Antibody Fv mutations against ribonuclease VapC

The target, ribonuclease VapC: MTVLDAYAVLALLKGEPAAEPVAQLLGDDPNVFLTPLGVAEVLDHLVRIEKATDEEAALDLAQLGLADPPALDETVATRAGLLRARHYHRTRRAVSLADCVVAVVARSAKTAVATSDPHLLELCHDEGIDVIVLPDSTGRIWSPPR

The starting Fv: VH: QVQLQESGPGLVKPSETLSLTCTVSGFDISKIIAHWVRQAPGKGLEWLGVIDGAGLTRYNTPFTSRLTISVDTSKNQFSLKLSSVTAADTAVYYCARDNPLTFDHWGQGTLVTVSS VL: EIVLTQSPDFQSVTPKEKVTITCRASQSVQGLLHWYQQKPDQSPKLLIKHVSYLESGIPSRFSGSGSGTDFTLTINSLEAEDAATYYCQQRYSRLWTFGQGTKLEIK

A model of the two together, with the target as the first chain:
Amino acid sequence: MTVLDAYAVLALLKGEPAAEPVAQLLGDDPNVFLTPLGVAEVLDHLVRIEKATDEEAALDLAQLGLADPPALDETVATRAGLLRARHYHRTRRAVSLADCVVAVVARSAKTAVATSDPHLLELCHDEGIDVIVLPDSTGRIWSPPR
Amino acid sequence: QVQLQESGPGLVKPSETLSLTCTVSGFDISKIIAHWVRQAPGKGLEWLGVIDGAGLTRYNTPFTSRLTISVDTSKNQFSLKLSSVTAADTAVYYCARDNPLTFDHWGQGTLVTVSS
Amino acid sequence: EIVLTQSPDFQSVTPKEKVTITCRASQSVQGLLHWYQQKPDQSPKLLIKHVSYLESGIPSRFSGSGSGTDFTLTINSLEAEDAATYYCQQRYSRLWTFGQGTKLEIK
């Protein structure tokens, strides 16, 4: 069971270096999912940045066959907000609330976060959350600090 | 295991409507993304369009005025209708599953001949 | 529309040869390029996905490479069963397109 952040899904849809590893995850695990905020972020990006129609974006996401996301309830929101308060810095660790929801959901489900975002990877490392490190848009692989 | 099977009449008269079905087995059709692809005799593959289990569609540009793809979840079927056919529409018609972003399962195909 | 142009259209080949088929896109498709094999009187079969990743059950003599607009399918020691037509496909645009095909026949 694996949770993707929005950028991992976008990398697959756009054919970036993470596309192959993400496609492999989807083929190997029937329980790969995107959080509700991740769904919102993917659709916003596809429509606003990639200029898709609403229908085109919905079909792009549906084609991934993702598992149903866990609900974003008040417990998850509380944990995500407090997690961000502990880790956020404008430049050194620019994690979004959506990133923190991904991390909280992954911890609750005892599953890995698949991401290329160094800020989310650093947060997960510090919190003891398992990760699958994806290559970024230039093909570089994050390494944990010593 | 997912299986797809095309069916429909093998002969259609010019100006009439070509109608085909793709029957899905081994998977929940509401979670299937299906494509229609055709291949004229001795020619290459031509993508026609896509449909999801909710009935959202996208069609290849030359076919937008003539093509309708639909889903009937109660029958586990996707359907294709192509109106105003000519001899140029003679082809083997395939349905294929999208997963993910590739066509990993194909039906056997069904030949449709447009002739008087 | 993204046009995919394959080369050659047709090639007569000898078993054990190394065979190279190219696919050129009219604009960049990034890594969203796939290869299908179609044997005579059969449905197409997915061979290679995302440029270079072999589908399960495909022999290792097949490989793919390339980026951007220029892609290559290689068969490193051709076998008689590899006589087929090969198609590249792009998924980068929402209007999926196929190359025109490359037919390989055994001499």

The site is mostly helical. One stretch, from VapC L12 to G27, includes a loop at G15. Another, around E55 to G65, presents acidic E56 and D60 beside L59, A62, Q63 and L64. Numbering is sequential along each chain and follows no antibody scheme. All structures and binding outcomes here are computed, and none has been measured.

1. The binder with heavy-chain P100→A is predicted to be a stronger hit than the starting Fv. In CDR-H3, proline rests against VapC L26 and L64, whereas alanine only grazes Q63, L64 and G65. Side-chain contacts don't explain the gain, but removing the ring may let the loop settle better. The mutation is kept.

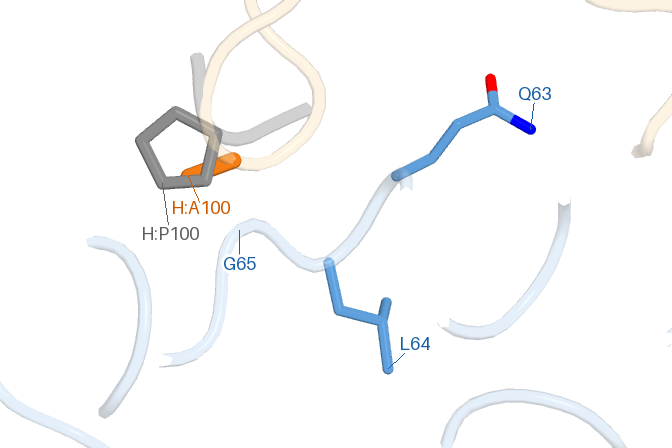
Heavy-chain P100→A near VapC Q63, L64 and G65, with the old binder overlaid on the new pose (old side chain gray, new orange, target residues blue). The close-ups each come from a single predicted structure, whose polar contacts are dashed; the text goes by what most predictions agree on, which may be fewer bonds.

2. In this model, heavy-chain L56→R and D98→H with light-chain Y53→N appear to leave binding no better or worse. Arginine stays against VapC E55 and trades L59 for A58, histidine hydrogen-bonds to the Q63 backbone, and asparagine bonds to Q24 and D28. New hydrogen bonds may only repay the cost of displacing water. None of these is kept.

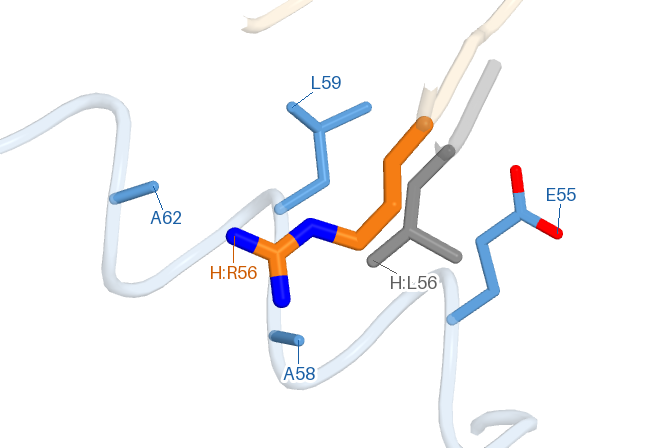
Heavy-chain L56→R with VapC E55, A58, L59 and A62.

3. The heavy-chain L101→F variant is a weaker predicted binder than the best design so far. This CDR-H3 leucine touches VapC Q63 and L64 and shares a backbone hydrogen bond with Q63. Phenylalanine reaches L13 and L64 but loses Q63, suggesting that the ring is too bulky to sit the same way. Leucine stays.

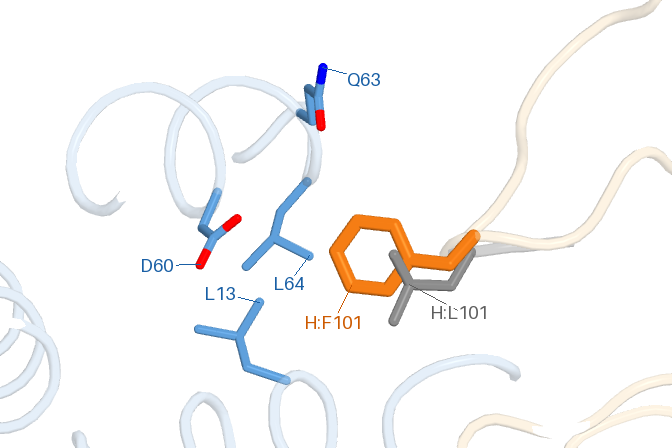
Heavy-chain L101→F, overlaid on the new pose, with VapC L13, D60, Q63 and L64.

4. With light-chain Y53→L and R94→Y, the binder is predicted to be a far weaker hit. Leucine contacts VapC E20 and Q24 in place of G27 and D28. In CDR-L3, arginine lies against E56 and forms a salt bridge with D60, while tyrosine finds no lasting partner. The lost charge pair is the likelier cause, though this design cannot separate the mutations. Both are dropped.

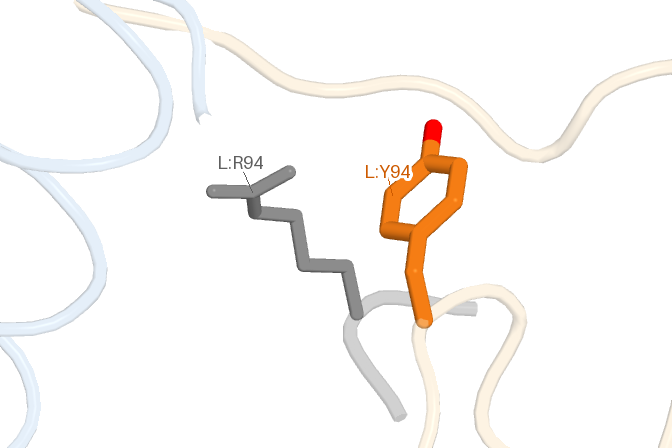
Light-chain R94→Y, overlaid on the new pose, with no VapC residue near enough to draw.

5. Heavy-chain I33→V with light-chain Y53→L appears to improve modelled binding. Valine keeps the CDR-H1 contacts with VapC A62 and Q63. In CDR-L2, leucine lies along E20, A23 and Q24 instead of G27 and D28, plausibly a better fit to that helix. Heavy-chain D98 and the A100 backbone also gain hydrogen bonds to VapC Q63. Neither mutation can be credited alone, and both carry forward.

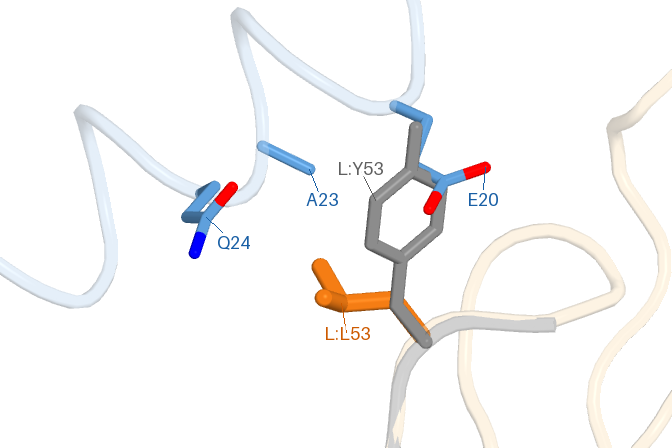
Light-chain Y53→L, overlaid on the new pose, with VapC E20, A23 and Q24.

6. The light-chain R91→S variant is about level with the best design so far in predicted binding. Serine gives up a salt bridge to VapC D60 and a hydrogen bond to Q63. However, heavy-chain R58 switches its salt bridge from VapC E56 to D60, which may compensate. The mutation is not adopted here.

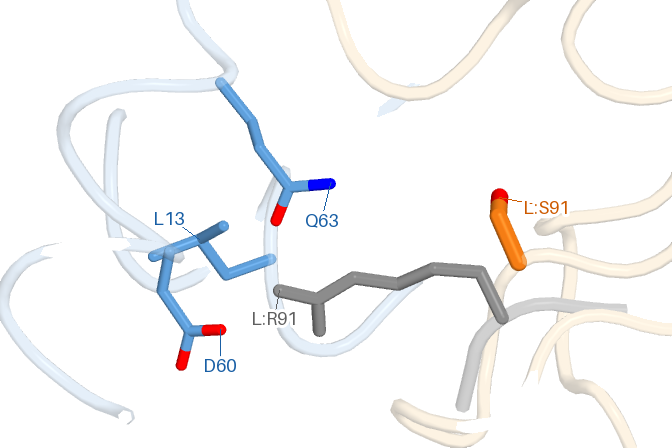
Light-chain R91→S with VapC L13, D60 and Q63.

7. The binder with heavy-chain D52→M and light-chain G31→L is computed to be a weaker hit. Methionine extends aspartate's contact with VapC L59 to A62 and Q63, and leucine keeps glycine's backbone bond to G15. Yet heavy-chain V33 loses VapC A62 and heavy-chain R58 loses E56, so the added bulk may displace neighbours. Neither is kept.

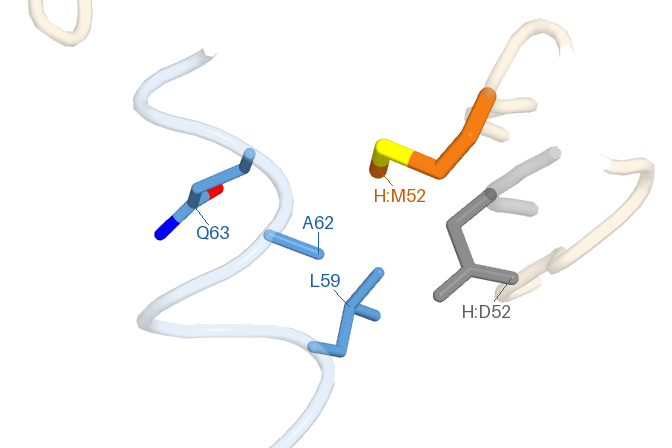
Heavy-chain D52→M with VapC L59, A62 and Q63.

8. In this model, heavy-chain N99→H with light-chain L32→N and R91→S appears to leave the Fv better at binding. In CDR-L1, leucine leans on VapC K14 and G15, whereas asparagine hydrogen-bonds to the backbone of L12 and L13. Histidine only skims the target, and serine again gives up D60 and Q63. Since R91→S alone changes little, the amide's backbone bonds are a plausible, unisolated source of the gain. All three carry forward.

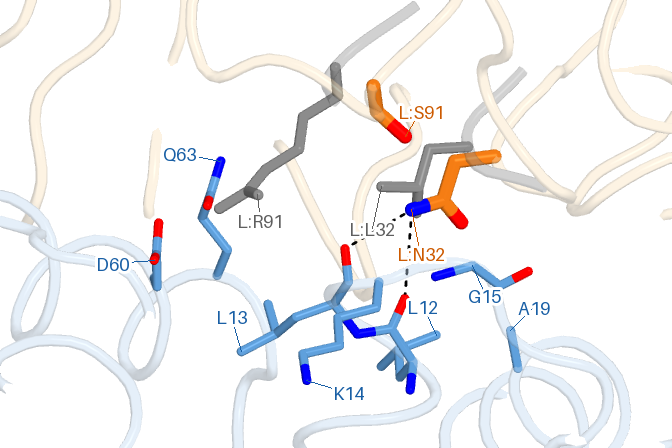
Light-chain L32→N and R91→S with VapC L12 to G15, A19, D60 and Q63.

9. The heavy-chain D98→H variant is predicted to bind more weakly than the best design so far. Both residues touch and hydrogen-bond to VapC Q63, so the contacts don't explain it. Design 2 includes this mutation without a net loss, but with other mutations and a different background. Aspartate stays.

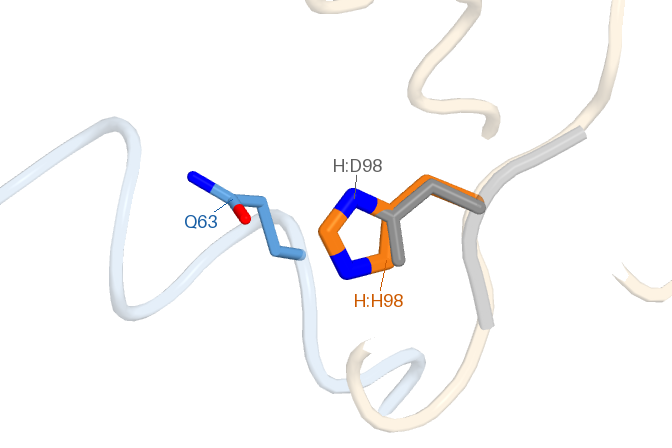
Heavy-chain D98→H beside VapC Q63.

10. With heavy-chain D52→S and H99→F, the binder is predicted to be a comparable hit. Serine loosens the contact with VapC L59, while phenylalanine settles against L26 and G65, which histidine only brushes. A gain and a loss may cancel, or neither may matter much. Both are set aside.

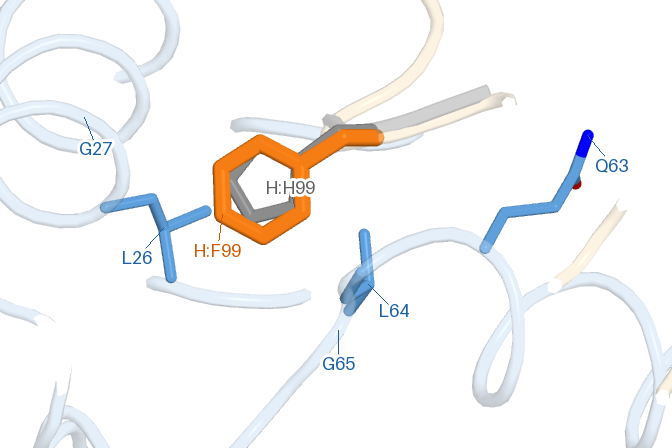
Heavy-chain H99→F with VapC L26, G27, Q63, L64 and G65.

11. Light-chain S52→K appears to leave modelled binding about where it is. Serine's hydrogen bond to VapC E20 becomes a salt bridge, with lysine lying against the same residue. Desolvating and ordering a long side chain may cost what the charge pair returns. Serine stays.

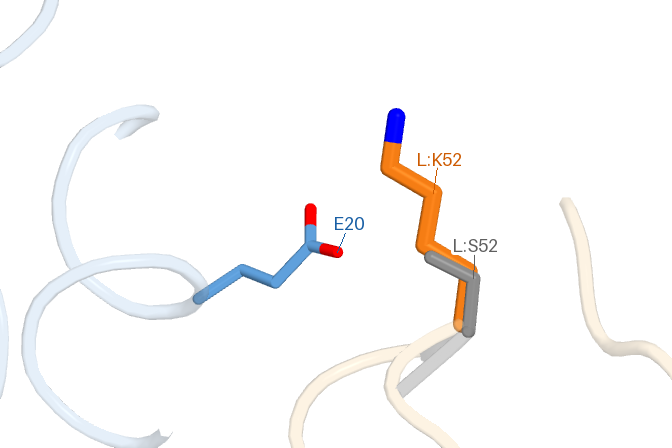
Light-chain S52→K beside VapC E20.

12. The variant with heavy-chain L101→I and light-chain G31→E and Y92→E is a weaker predicted binder. Isoleucine keeps VapC L12 and Q63 but loses L13. Light-chain E31 preserves the backbone bond to VapC G15, while light-chain E92 retains little of tyrosine's contact with K14. Poorer packing or extra negative charge near an acidic site could be responsible. All three are dropped.

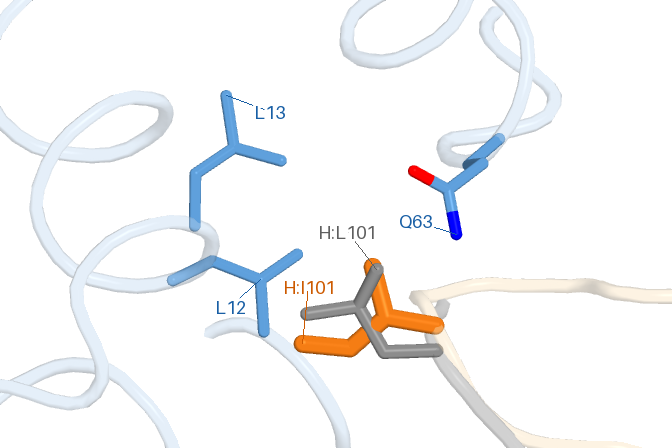
Heavy-chain L101→I with VapC L12, L13 and Q63.

13. The binder with light-chain R94→S is predicted to be a weaker hit than the best design so far. Arginine here forms salt bridges with both VapC E56 and D60, and serine holds on to neither. As a single mutation, this points more directly to the value of a long, positive side chain. Arginine stays.

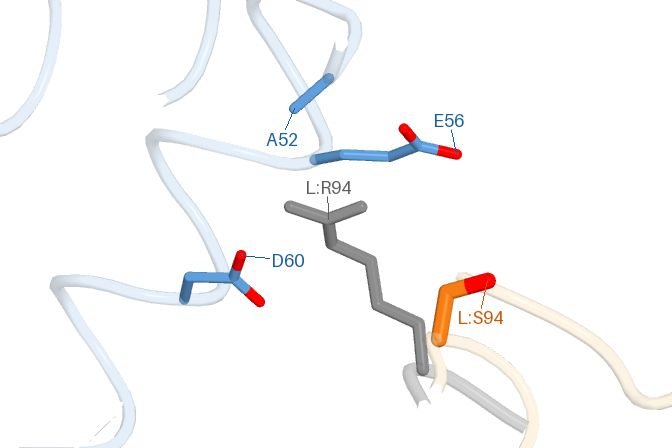
Light-chain R94→S with VapC A52, E56 and D60.

14. In this model, heavy-chain V33→I and R58→N with light-chain R94→H appear to leave binding far worse. Isoleucine keeps VapC A62 and Q63, but asparagine hardly reaches L59. Histidine touches E56 and D60 and hydrogen-bonds to D60, without either salt bridge. Removing two arginines near this acidic helix probably compounds the cost. None is kept.

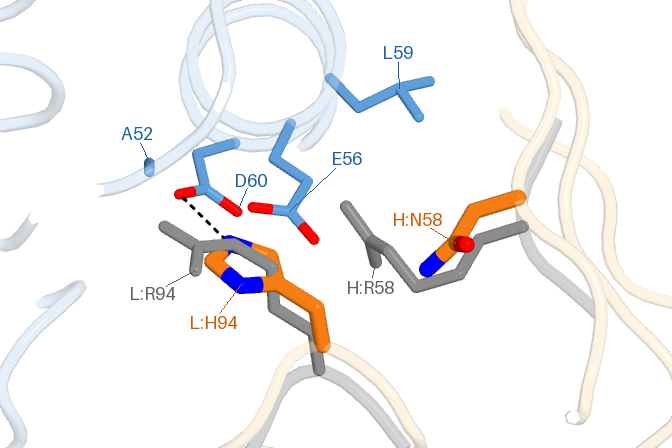
Light-chain R94→H and heavy-chain R58→N with VapC A52, E56, L59 and D60.

15. The light-chain R94→T variant is expected to be a weaker binder. Like serine, threonine is short and neutral, and it makes no stable contact in place of the bridges to VapC E56 and D60. A hydroxyl seems no substitute for reach and charge, so arginine remains.

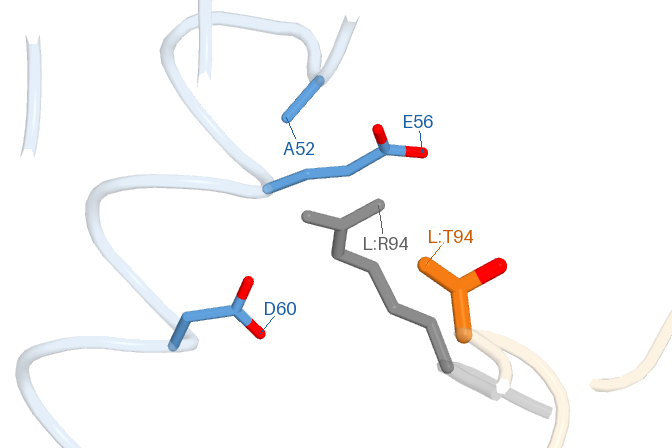
Light-chain R94→T with VapC A52, E56 and D60.

16. With heavy-chain R58→N and A100→K, the binder is computed to be a far weaker hit. Asparagine loses VapC L59. Lysine keeps alanine's contacts with L26 and Q63 and adds a bond to the L26 backbone, but places a charge among leucines. That desolvation cost, the missing arginine or both could explain the drop. Both mutations are rejected.

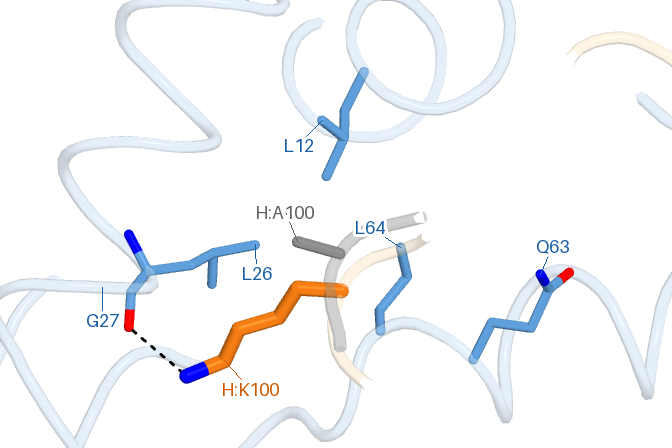
Heavy-chain A100→K with VapC L12, L26, G27, Q63 and L64.

17. Heavy-chain D52→E and L56→V appear to leave modelled binding no better or worse. In CDR-H2, glutamate keeps VapC L59 and adds A62, while valine stays against E55. Heavy-chain R58 trades VapC L59 for a salt bridge with E56. These conservative mutations seem tolerated but are not kept.

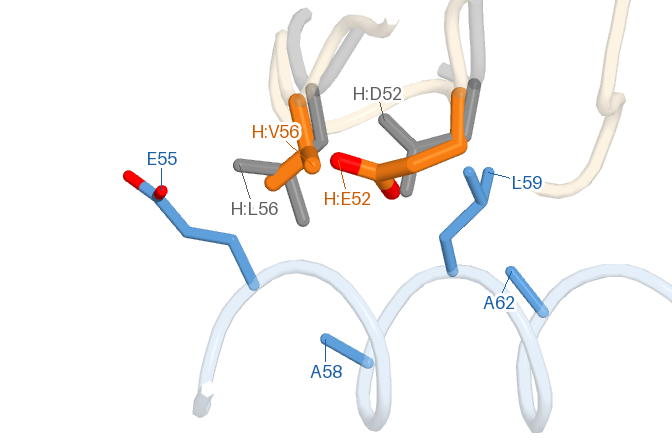
Heavy-chain D52→E and L56→V with VapC E55, A58, L59 and A62.

Design 8 is the best overall, with a confidently modelled interface and far better predicted binding than the start. It carries heavy-chain I33→V, N99→H and P100→A, and light-chain L32→N, Y53→L and R91→S.

Its sequence: VH: QVQLQESGPGLVKPSETLSLTCTVSGFDISKIVAHWVRQAPGKGLEWLGVIDGAGLTRYNTPFTSRLTISVDTSKNQFSLKLSSVTAADTAVYYCARDHALTFDHWGQGTLVTVSS VL: EIVLTQSPDFQSVTPKEKVTITCRASQSVQGNLHWYQQKPDQSPKLLIKHVSLLESGIPSRFSGSGSGTDFTLTINSLEAEDAATYYCQQSYSRLWTFGQGTKLEIK

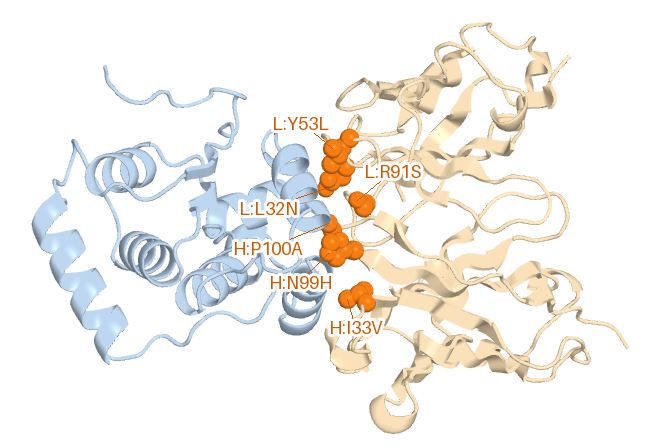
The whole final complex, with VapC pale blue, the Fv pale orange and side chains that differ from the start as orange spheres.

So what does VapC want from a binder? Along its acidic helix, the predictions favor arginine at light-chain 94, pairing with VapC E56 and D60. They probably favor heavy-chain R58 too, although it is only ever replaced alongside other mutations. Around VapC Q63 and the nearby leucines, they favor heavy-chain D98 for hydrogen bonding, a small A100 with a backbone free to bond, and L101 for nonpolar fit. With less certainty, because these arrive in combinations, they favor compact aliphatic residues at heavy-chain 33 and light-chain 53, and an amide at light-chain 32 facing the target's backbone.

The predictions argue against neutral replacements for light-chain R94, histidine at heavy-chain 98 in the final background, proline and perhaps lysine at heavy-chain 100, and phenylalanine at heavy-chain 101. Extra contacts alone are a poor guide, since several designs add them with no gain in predicted binding.